# A minibinder for a death-on-curing family toxin

The target is a death-on-curing family toxin, or possibly one domain of it, from a type II toxin-antitoxin system of an uncultured Fretibacterium species. Its site is mostly helical, with hydrophobic side chains bordered by charged ones.

Target sequence: MSSQGIEWLDEEAILDAVLLLQEQYAGDPIGIINLNPIGYVANLAAVSHYYGSDILALAAVIGRSIIQGHPLQDGNKRLGILLMTLFLSENGLRLQASEKEIAETALSLARGTLDFNGLRSWLEAHTCREKIFSEEEG

The starting binder has 69 residues and meets this site mainly through helix 3, helix 4 and the tail that follows.

Starting sequence: MSDEELIRSAERFVARTPDLREAIAYLRAVREELKASGSASPREVRRLNIKLFILEFLASRFARSLLRD

A model of the two together, with the target as the first chain:
């Protein structure tokens, strides 16, 4: 873990999300069609200095990379929102927005009409502190 | 039953169980057993909590609104 105390999504968590999401598609298996966005998110810690300790920026990178990077044949909006909100939760934050607002935001990301700065601003307006459980060096 | 065996049993149950609500209920019960025992590693507990988060997300109404790719 970096000296920033960030709780990163590891490859196991991301693959669990893909596998469990895949089980929701009756009859047709969903495959990974592009590993690059998954690999990027799994290794985000290696480039985290670019974003500092900005949890909202990192969450925005995760959501945007998955939704726009299209790693799956289907379900990329769900995967992207799932991983973004999981990352927020692991870092003591909670997304607080209506289902309609979340769906519209995911659609805007998928269409390319919402950029990184827009998503980060949206997260700032729709995220609250869930609990203070950040393990800094004692 | 050891905490490791309990976690493996829970993972097998989730893999066999198509009903998300039943899977969630089972994993919550496993989490209570691990809490009572106090011997599960932090990594194992985190893995269980992540799996619960994923299942609860997939069972939610807003996840269904995101099916329109």
């Amino acid at each position: 873990m970096s000296s920033q105390g960030i709780e990163w999504l590891d490859e196991e968590a991301i693959l669990d999300a893909v596998l469990l999401l895949q089980e929701q598609y009756a009859g047709d298996p969903i495959g990974i069609i592009n590993l690059n966005p998954i690999g990027y998110v799994a290794n985000l810690a290696a480039v985290s200095h670019y974003y500092g300790s900005d949890i909202l920026a990192l969450a925005a990178v995760i959501g945007r990379s998955i939704i726009q990077g299209h790693p799956l044949q289907d379900g990329n909006k769900r995967l992207g929102i799932l991983l973004m909100t999981l990352f927020l939760s692991e870092n003591g934050l909670r997304l607080q927005a209506s289902e309609k607002e979340i769906a519209e935001t995911a659609l805007s990301l998928a269409r390319g009409t919402l950029d990184f700065n827009g998503l980060r601003s949206w997260l700032e307006a729709h995220t609250c502190r869930e609990k203070i459980f950040s393990e800094e060096e004692g | 039953m050891s905490d490791e065996e309990l976690i493996r049993s829970a993972e097998r149950f989730v893999a066999r169980t198509p009903d998300l609500r039943e899977a969630i209920a089972y994993l919550r019960a496993v989490r209570e057993e691990l809490k009572a025992s106090g011997s599960a590693s932090p990594r194992e507990v985190r893995r269980l909590n992540i799996k619960l988060f994923i299942l609860e997300f997939l069972a939610s109404r807003f996840a269904r609104s995101l099916l329109r790719d």

All structures here are computed, and every gain, loss or lack of change is likewise an estimate from calculation, not a measurement. Each mutant is compared with the parent, the best design so far, and mutations always refer to binder residues.

## Helix 3 and the tail

Q: Binder Phe57 lies against target Arg78, Ile81 and Leu82, and binder Leu67 also touches Arg78. What do Phe57Leu and Leu67Ile do?

A: The calculation disfavors them, so the parent stays. Ile67 still meets Arg78, but Leu57 loses Leu82 and the binder shifts. The smaller side chain may fill this hydrophobic patch less well than the ring.

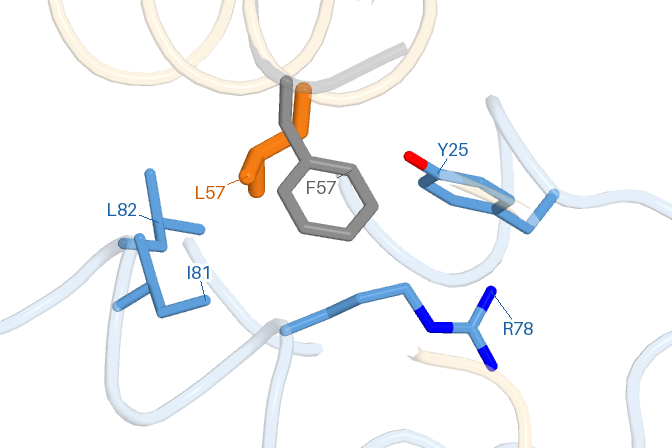
Phe57Leu near target Arg78, Ile81 and Leu82, with the parent laid onto the new pose; old side chains are gray, new ones orange and target residues blue. In every panel, a dashed line is a polar contact in that particular model; the text counts only contacts that most of the models share.

Q: Binder Ile50 touches target Ala13, Leu86 and Glu90, while binder Leu55 rests on target Leu20. How do Ile50Phe and Leu55Phe fare?

A: The predicted effect is strongly negative. Both rings keep the old partners, while binder Lys51 loses its salt bridge to target Asp16. Crowding is possible, but the contacts hardly explain so large a drop.

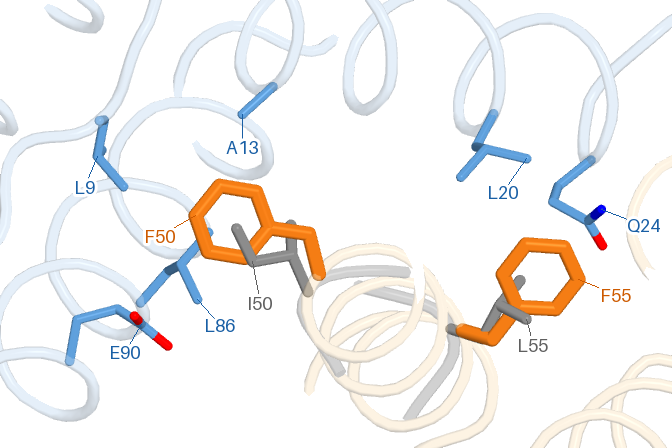
Ile50Phe and Leu55Phe with target Ala13, Leu20, Leu86 and Glu90.

Q: Binder Leu58 meets target Leu20 and Leu21. Binder Asp69, close to target Asp74, hydrogen-bonds to the backbone of Gly75 and Asn76 and pairs with Lys77. What follows from Leu58Asn and Asp69Tyr?

A: This mutant is disfavored. In a shifted pose, Asn58 hydrogen-bonds to target Gln24 and Arg78, and Tyr69 moves to target Leu107 and Arg111. These contacts apparently do not repay the lost leucine packing and salt bridge.

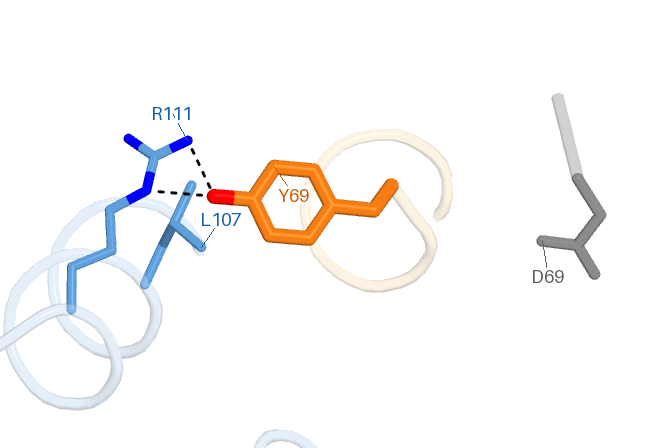
Asp69Tyr with target Leu107 and Arg111, the parent laid onto the new pose.

Q: Starting from those same contacts, what happens with Leu58Pro and Asp69His?

A: The calculation strongly disfavors the pair and cannot place the binder reliably. Proline lacks a backbone amide hydrogen and may disrupt helix 3, though its effect is not separated from that of His69.

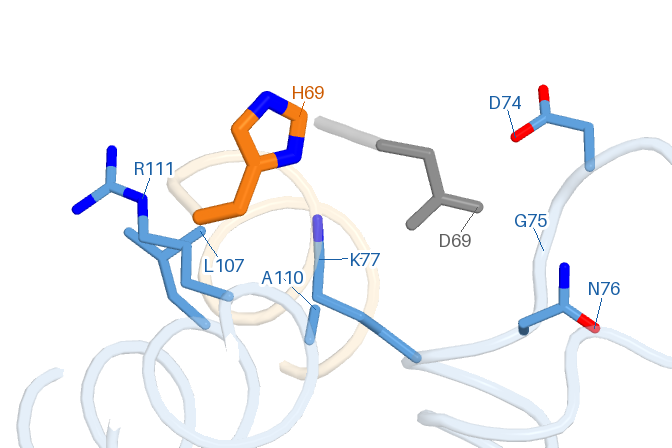
Asp69His laid onto the parent's pose, near target Asp74, Gly75, Asn76 and Lys77.

## Helices 3 and 4 and the loops

Q: Binder Pro18 has no steady target contact. Binder Phe62 touches target Ile81, Glu99 and Ile102, with a backbone hydrogen bond to Glu99. What do Pro18Ser and Phe62Lys do?

A: The predicted effect is positive, and this mutant becomes the parent. Ser18 makes no steady contact either, while Lys62 lies along Glu99 and Ile102. Binder Arg61 and Ser65 now engage Glu99, and binder Leu66 reaches target Lys77. Lysine may suit this acidic edge, although no salt bridge from it appears and neither mutation is tested alone.

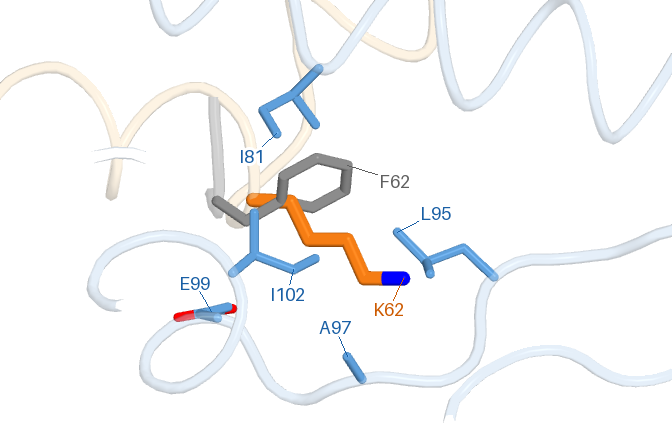
Phe62Lys with target Ile81, Ala97, Glu99 and Ile102.

Q: Binder Phe53 covers target Leu82, Thr85, Leu86 and Ser89, and binder Ile54 sits among target Asp16, Ala17, Leu20 and Leu82. How do Phe53Leu and Ile54Val compare?

A: They are strongly disfavored, and no dependable complex emerges. Both replacements are hydrophobic but smaller, which suggests that this patch needs volume and shape as well as nonpolar chemistry.

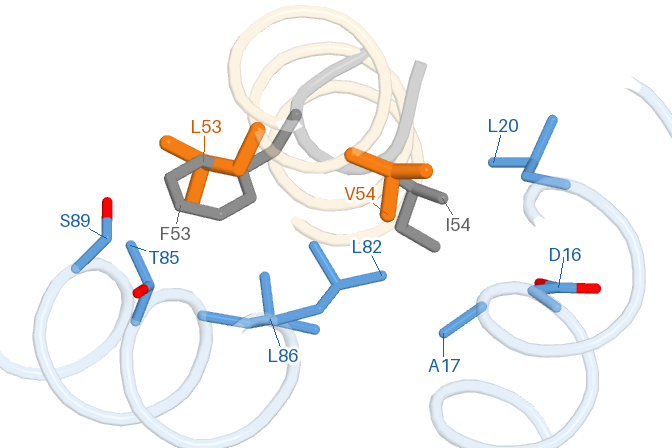
Phe53Leu and Ile54Val with target Ala17, Leu20, Leu82 and Leu86.

Q: Binder Leu55 and Leu58 share target Leu20, and Leu58 also reaches target Leu21. What comes of Leu55Phe with Leu58Val?

A: A large negative effect is predicted. Phe55 keeps its partner, but Val58 leaves the leucines for target Gln24 and Tyr25. Valine may be too short, though Leu55Phe also appears in an earlier strongly disfavored mutant and could contribute.

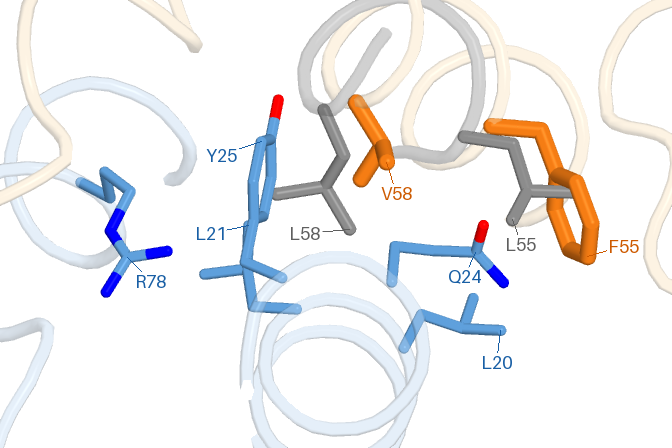
Leu55Phe and Leu58Val with target Leu20, Leu21, Gln24 and Tyr25.

Q: Binder Arg61 touches target Glu99, while binder Arg68 has no steady contact in this parent. What is the effect of Arg61Pro and Arg68Pro?

A: The calculation favors this mutant, making it the new parent. Pro61 stays against Glu99, the Pro68 backbone hydrogen-bonds to target Lys77, and binder Lys62 bonds to the backbone of target Ala97. Binder Asp69 loses its salt bridge to Lys77. Proline restricts backbone motion, so either mutation might steady this end of the binder.

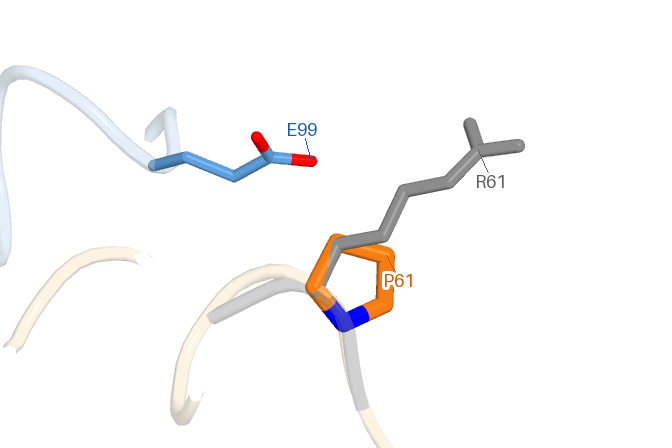
Arg61Pro beside target Glu99.

## The central patch and its charged rim

Q: Binder Lys35 has no steady target contact, whereas binder Leu66 nestles among target Lys77, Arg78, Ile81, Ile102 and Ala103. How do Lys35Glu and Leu66Ala fare?

A: The predicted effect is negative. Glu35 stays out of contact, and Ala66 touches only target Glu99. Lost leucine packing is the likelier cause, though the charge reversal could matter too.

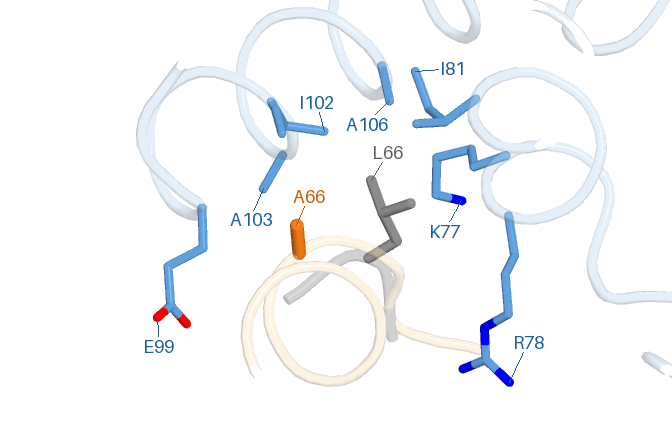
Leu66Ala with target Lys77, Arg78, Ile81, Glu99 and Ile102.

Q: Binder Arg31 lacks a steady target partner, and binder Ile54 spans target Asp16, Ala17, Leu20 and Leu82. What do Arg31Phe and Ile54Ala do?

A: The pair is disfavored. Phe31 finds no partner, and Ala54 retains only Leu82. A methyl group probably leaves a gap where isoleucine bridges the target's helices.

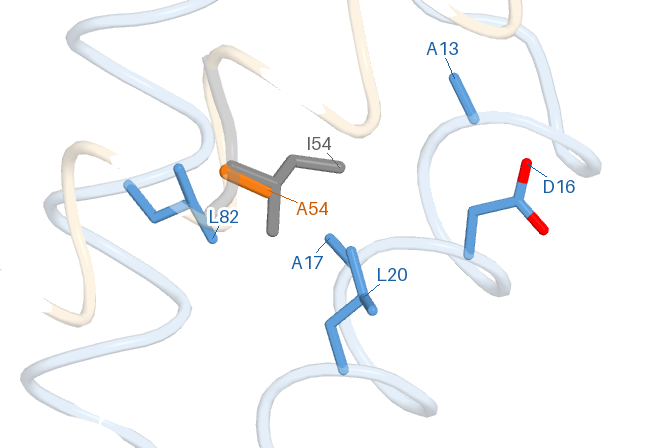
Ile54Ala with target Asp16, Ala17, Leu20 and Leu82.

Q: Binder Ser65 hydrogen-bonds to the backbone of target Glu99. Binder Asp69 now lies by target Asp74, Gly75 and Lys77 and forms a salt bridge with Arg78. What about Ser65Ile with Asp69Ala?

A: The calculation disfavors them. Ile65 touches target Glu99 and Ala103 without the hydrogen bond, Ala69 disengages, and binder Lys62 loses its bond to target Ala97. The rim seems to reward polar side chains at one or both positions.

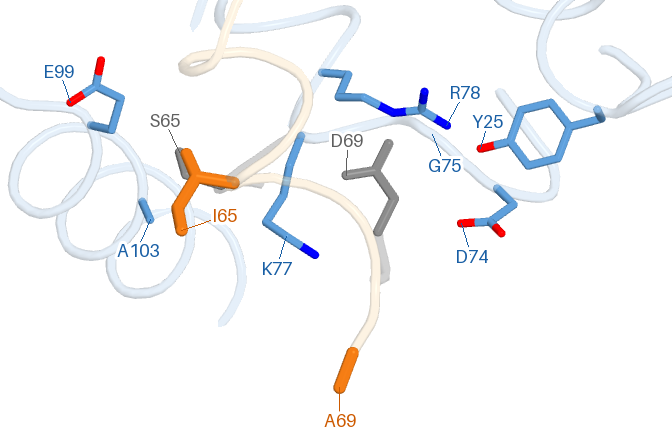
Ser65Ile and Asp69Ala with target Lys77, Arg78, Glu99 and Ala103.

Q: Binder Ile54 contacts the patch around target Leu20 and Leu82, and binder Pro61 touches target Glu99. What follows from Ile54Asn and Pro61Trp?

A: The predicted effect is strongly negative, with no reliable placement of the binder. Burying a polar amide among leucines is probably costly, and the bulky tryptophan may add to that cost.

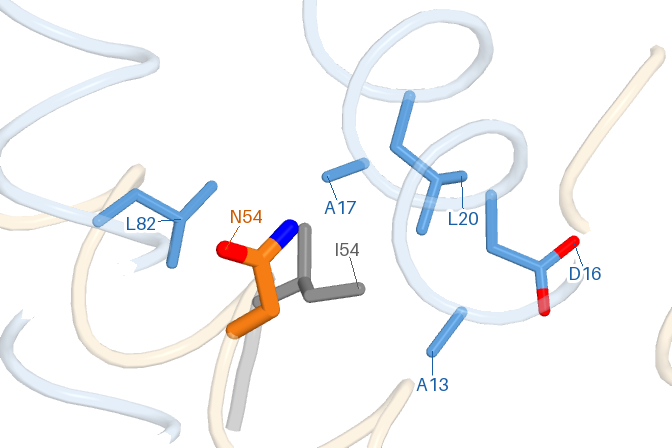
Ile54Asn laid onto the parent's pose, near target Ala17, Leu20 and Leu82.

Q: Binder Leu58 rests on target Leu20 and Leu21, and binder Leu67 on target Arg78. How do Leu58Ser and Leu67Met compare?

A: This mutant is strongly disfavored. The binder shifts, and Ser58 only grazes target Gln24. Met67 reaches target Lys77, Ala103 and Ala106 and makes a backbone hydrogen bond to Arg78, but these gains apparently cannot replace the packing at position 58.

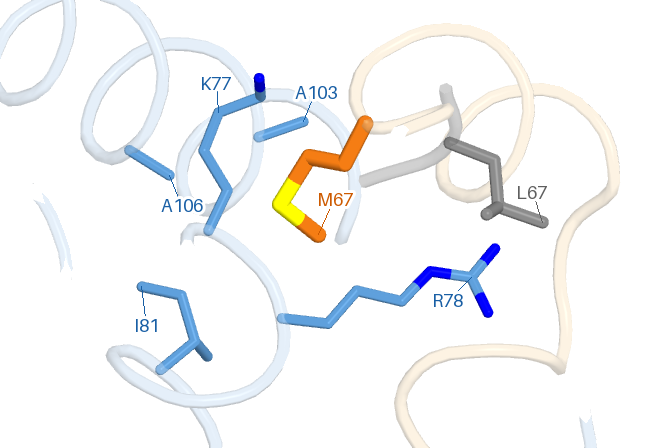
Leu67Met with target Lys77, Arg78, Ala103 and Ala106.

## Helix 4 and its surroundings

Q: Binder Pro61 meets target Glu99, and binder Leu66 occupies the hollow around target Ile81, Ile102 and Ala103. What do Pro61Tyr and Leu66Tyr do?

A: Their predicted effect is negative. Tyr61 just brushes target Arg78, Tyr66 touches only Glu99, and binder Lys62 and Ser65 lose their hydrogen bonds to the target backbone. The hollow may not accommodate a large ring with a polar tip.

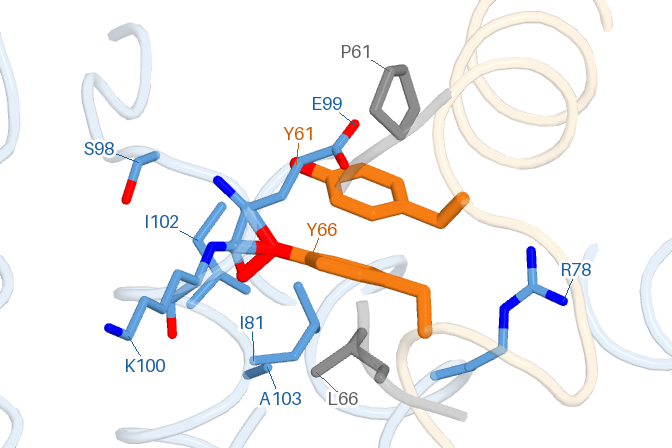
Pro61Tyr and Leu66Tyr with target Arg78, Ile81, Glu99 and Ile102.

Q: Binder Lys62 touches target Glu99 and Ile102 and bonds to the Ala97 backbone, a turn away from binder Leu66 in its hollow. What comes of Lys62Arg and Leu66Pro?

A: The calculation strongly disfavors them. Arg62 keeps only Glu99, and Pro66 scarcely reaches target Arg78. Unlike the prolines already in the parent, this one replaces a well-packed leucine, and it may also distort helix 4.

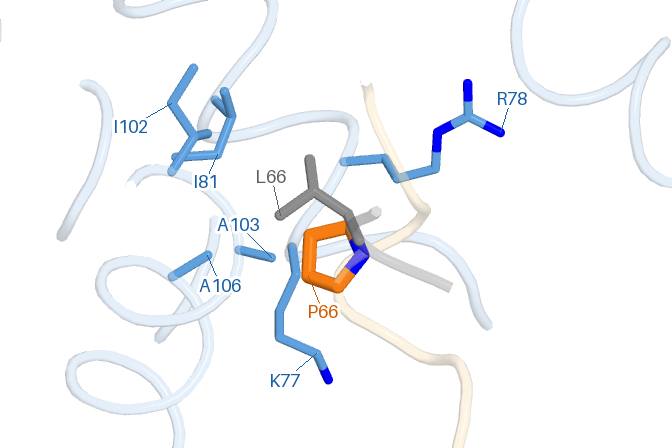
Leu66Pro with target Arg78, Ile81, Ile102 and Ala103.

Q: Binder Phe53 lies across target Leu82, Thr85, Leu86 and Ser89, while binder Leu66 sits by target Ile81 and Ile102. How do Phe53Met and Leu66His fare?

A: A strongly negative effect is predicted. Met53 touches target Leu86 and Glu90, and His66 only target Ala103. Flexible methionine and polar histidine probably each cover their patch less well, but their shares cannot be separated.

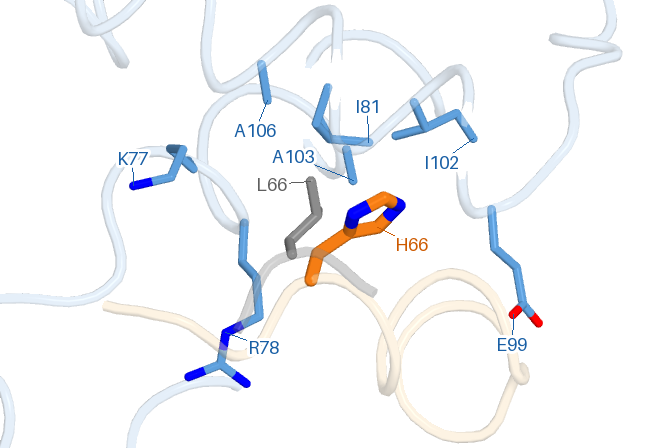
Leu66His with target Arg78, Ile81, Ile102 and Ala103.

Q: Binder Ser18 lightly contacts target Glu23 and Gln24, and binder Ala63 grazes target Arg78. What is the effect of Ser18Arg and Ala63Asp?

A: The mutant is disfavored. Arg18 has no steady contact, and Asp63 forms a salt bridge with Arg78. Binder Leu66, however, loses target Lys77 and Ala103, so the new charge pair may come at the expense of nearby packing.

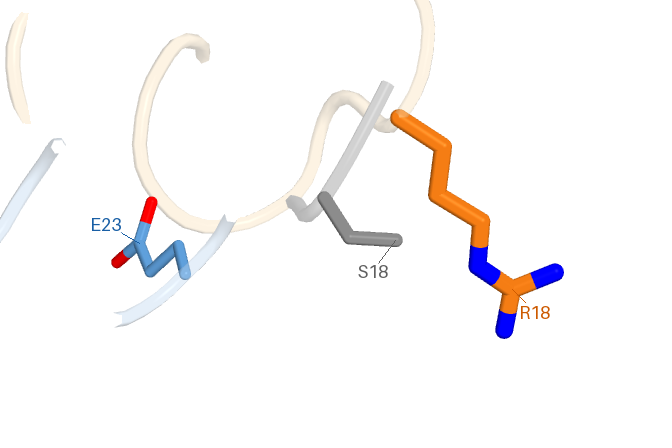
Ser18Arg beside target Glu23.

## Helices 2 and 3 and their neighbors

Q: The binder's Leu20 touches target Gln24, and binder Leu58 meets the target's own Leu20 and Leu21. What do Leu20Thr and Leu58Gln do?

A: They are strongly disfavored by the calculation. Thr20 loses contact, Gln58 turns to Gln24, and the binder shifts. Asparagine and serine at position 58 also accompany shifts, suggesting that leucine helps hold helix 3 in place.

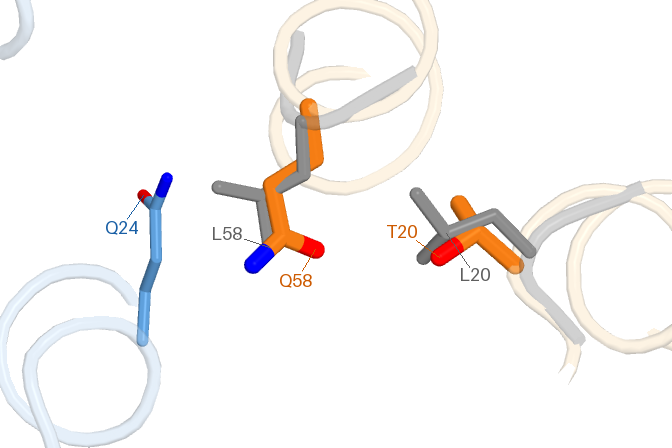
Leu20Thr and Leu58Gln near target Gln24, the parent laid onto the new pose.

Q: With binder Ile54 against target Asp16, Ala17, Leu20 and Leu82, and binder Pro61 against target Glu99, how do Ile54His and Pro61Ser compare?

A: The predicted effect is large and negative, and the binder's position is uncertain. As with asparagine, a polar group at position 54 probably suits the patch poorly, though both of those mutants also give up Pro61.

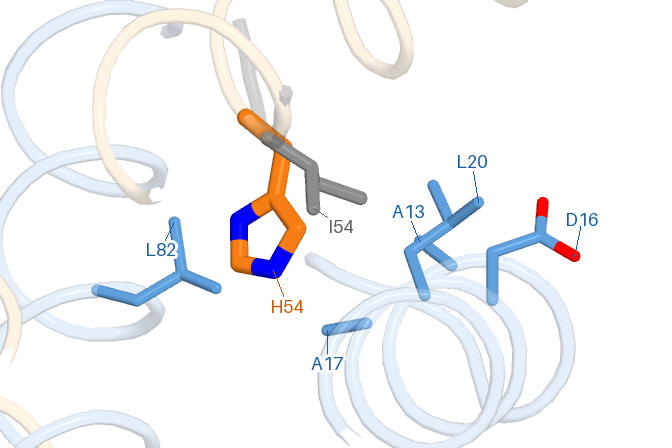
Ile54His laid onto the parent's pose, near target Asp16, Ala17, Leu20 and Leu82.

## The whole interface

The best design overall carries Pro18Ser, Arg61Pro, Phe62Lys and Arg68Pro. The calculation favors it over the starting binder and models its interface with confidence.

Final sequence: MSDEELIRSAERFVARTSDLREAIAYLRAVREELKASGSASPREVRRLNIKLFILEFLASPKARSLLPD

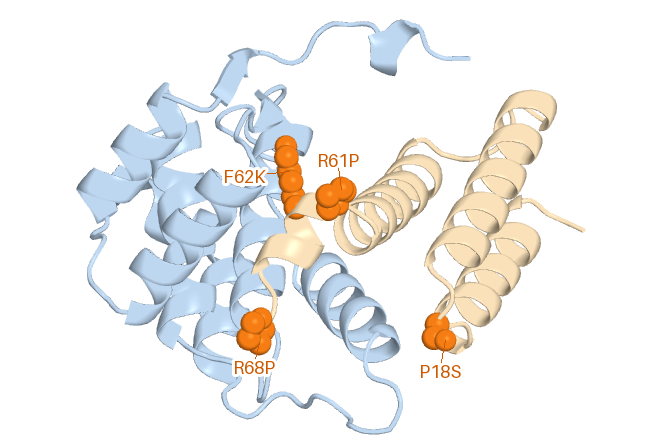
The final complex, with the target pale blue, the binder pale orange and side chains that differ from the start as orange spheres.

Because the mutations come in pairs, the needs of single positions are inferences. The predictions favor a closely fitted hydrophobic face on binder helix 3: phenylalanines at 53 and 57 against the target helix bearing Leu82, isoleucines at 50 and 54 bridging target helices, and leucines at 55 and 58 by target Leu20. On helix 4, they favor leucine at 66, against target Ile81, Ile102 and Ala103.

Around this core, the favored design pairs binder Arg46, Arg47 and Lys51 with the target's acidic Glu90, Glu12 and Asp16. It offers hydrogen bonds from Lys62 and Ser65 to the target backbone, has prolines at 61 and 68, and sets Asp69 against target Arg78.

The predictions argue against smaller or polar side chains at binder positions 53, 54, 58 and 66, against adding rings at 50 and 55 together or at 66, and against proline at 58 or 66. They also disfavor new hydrogen bonds or salt bridges that come at the cost of core packing.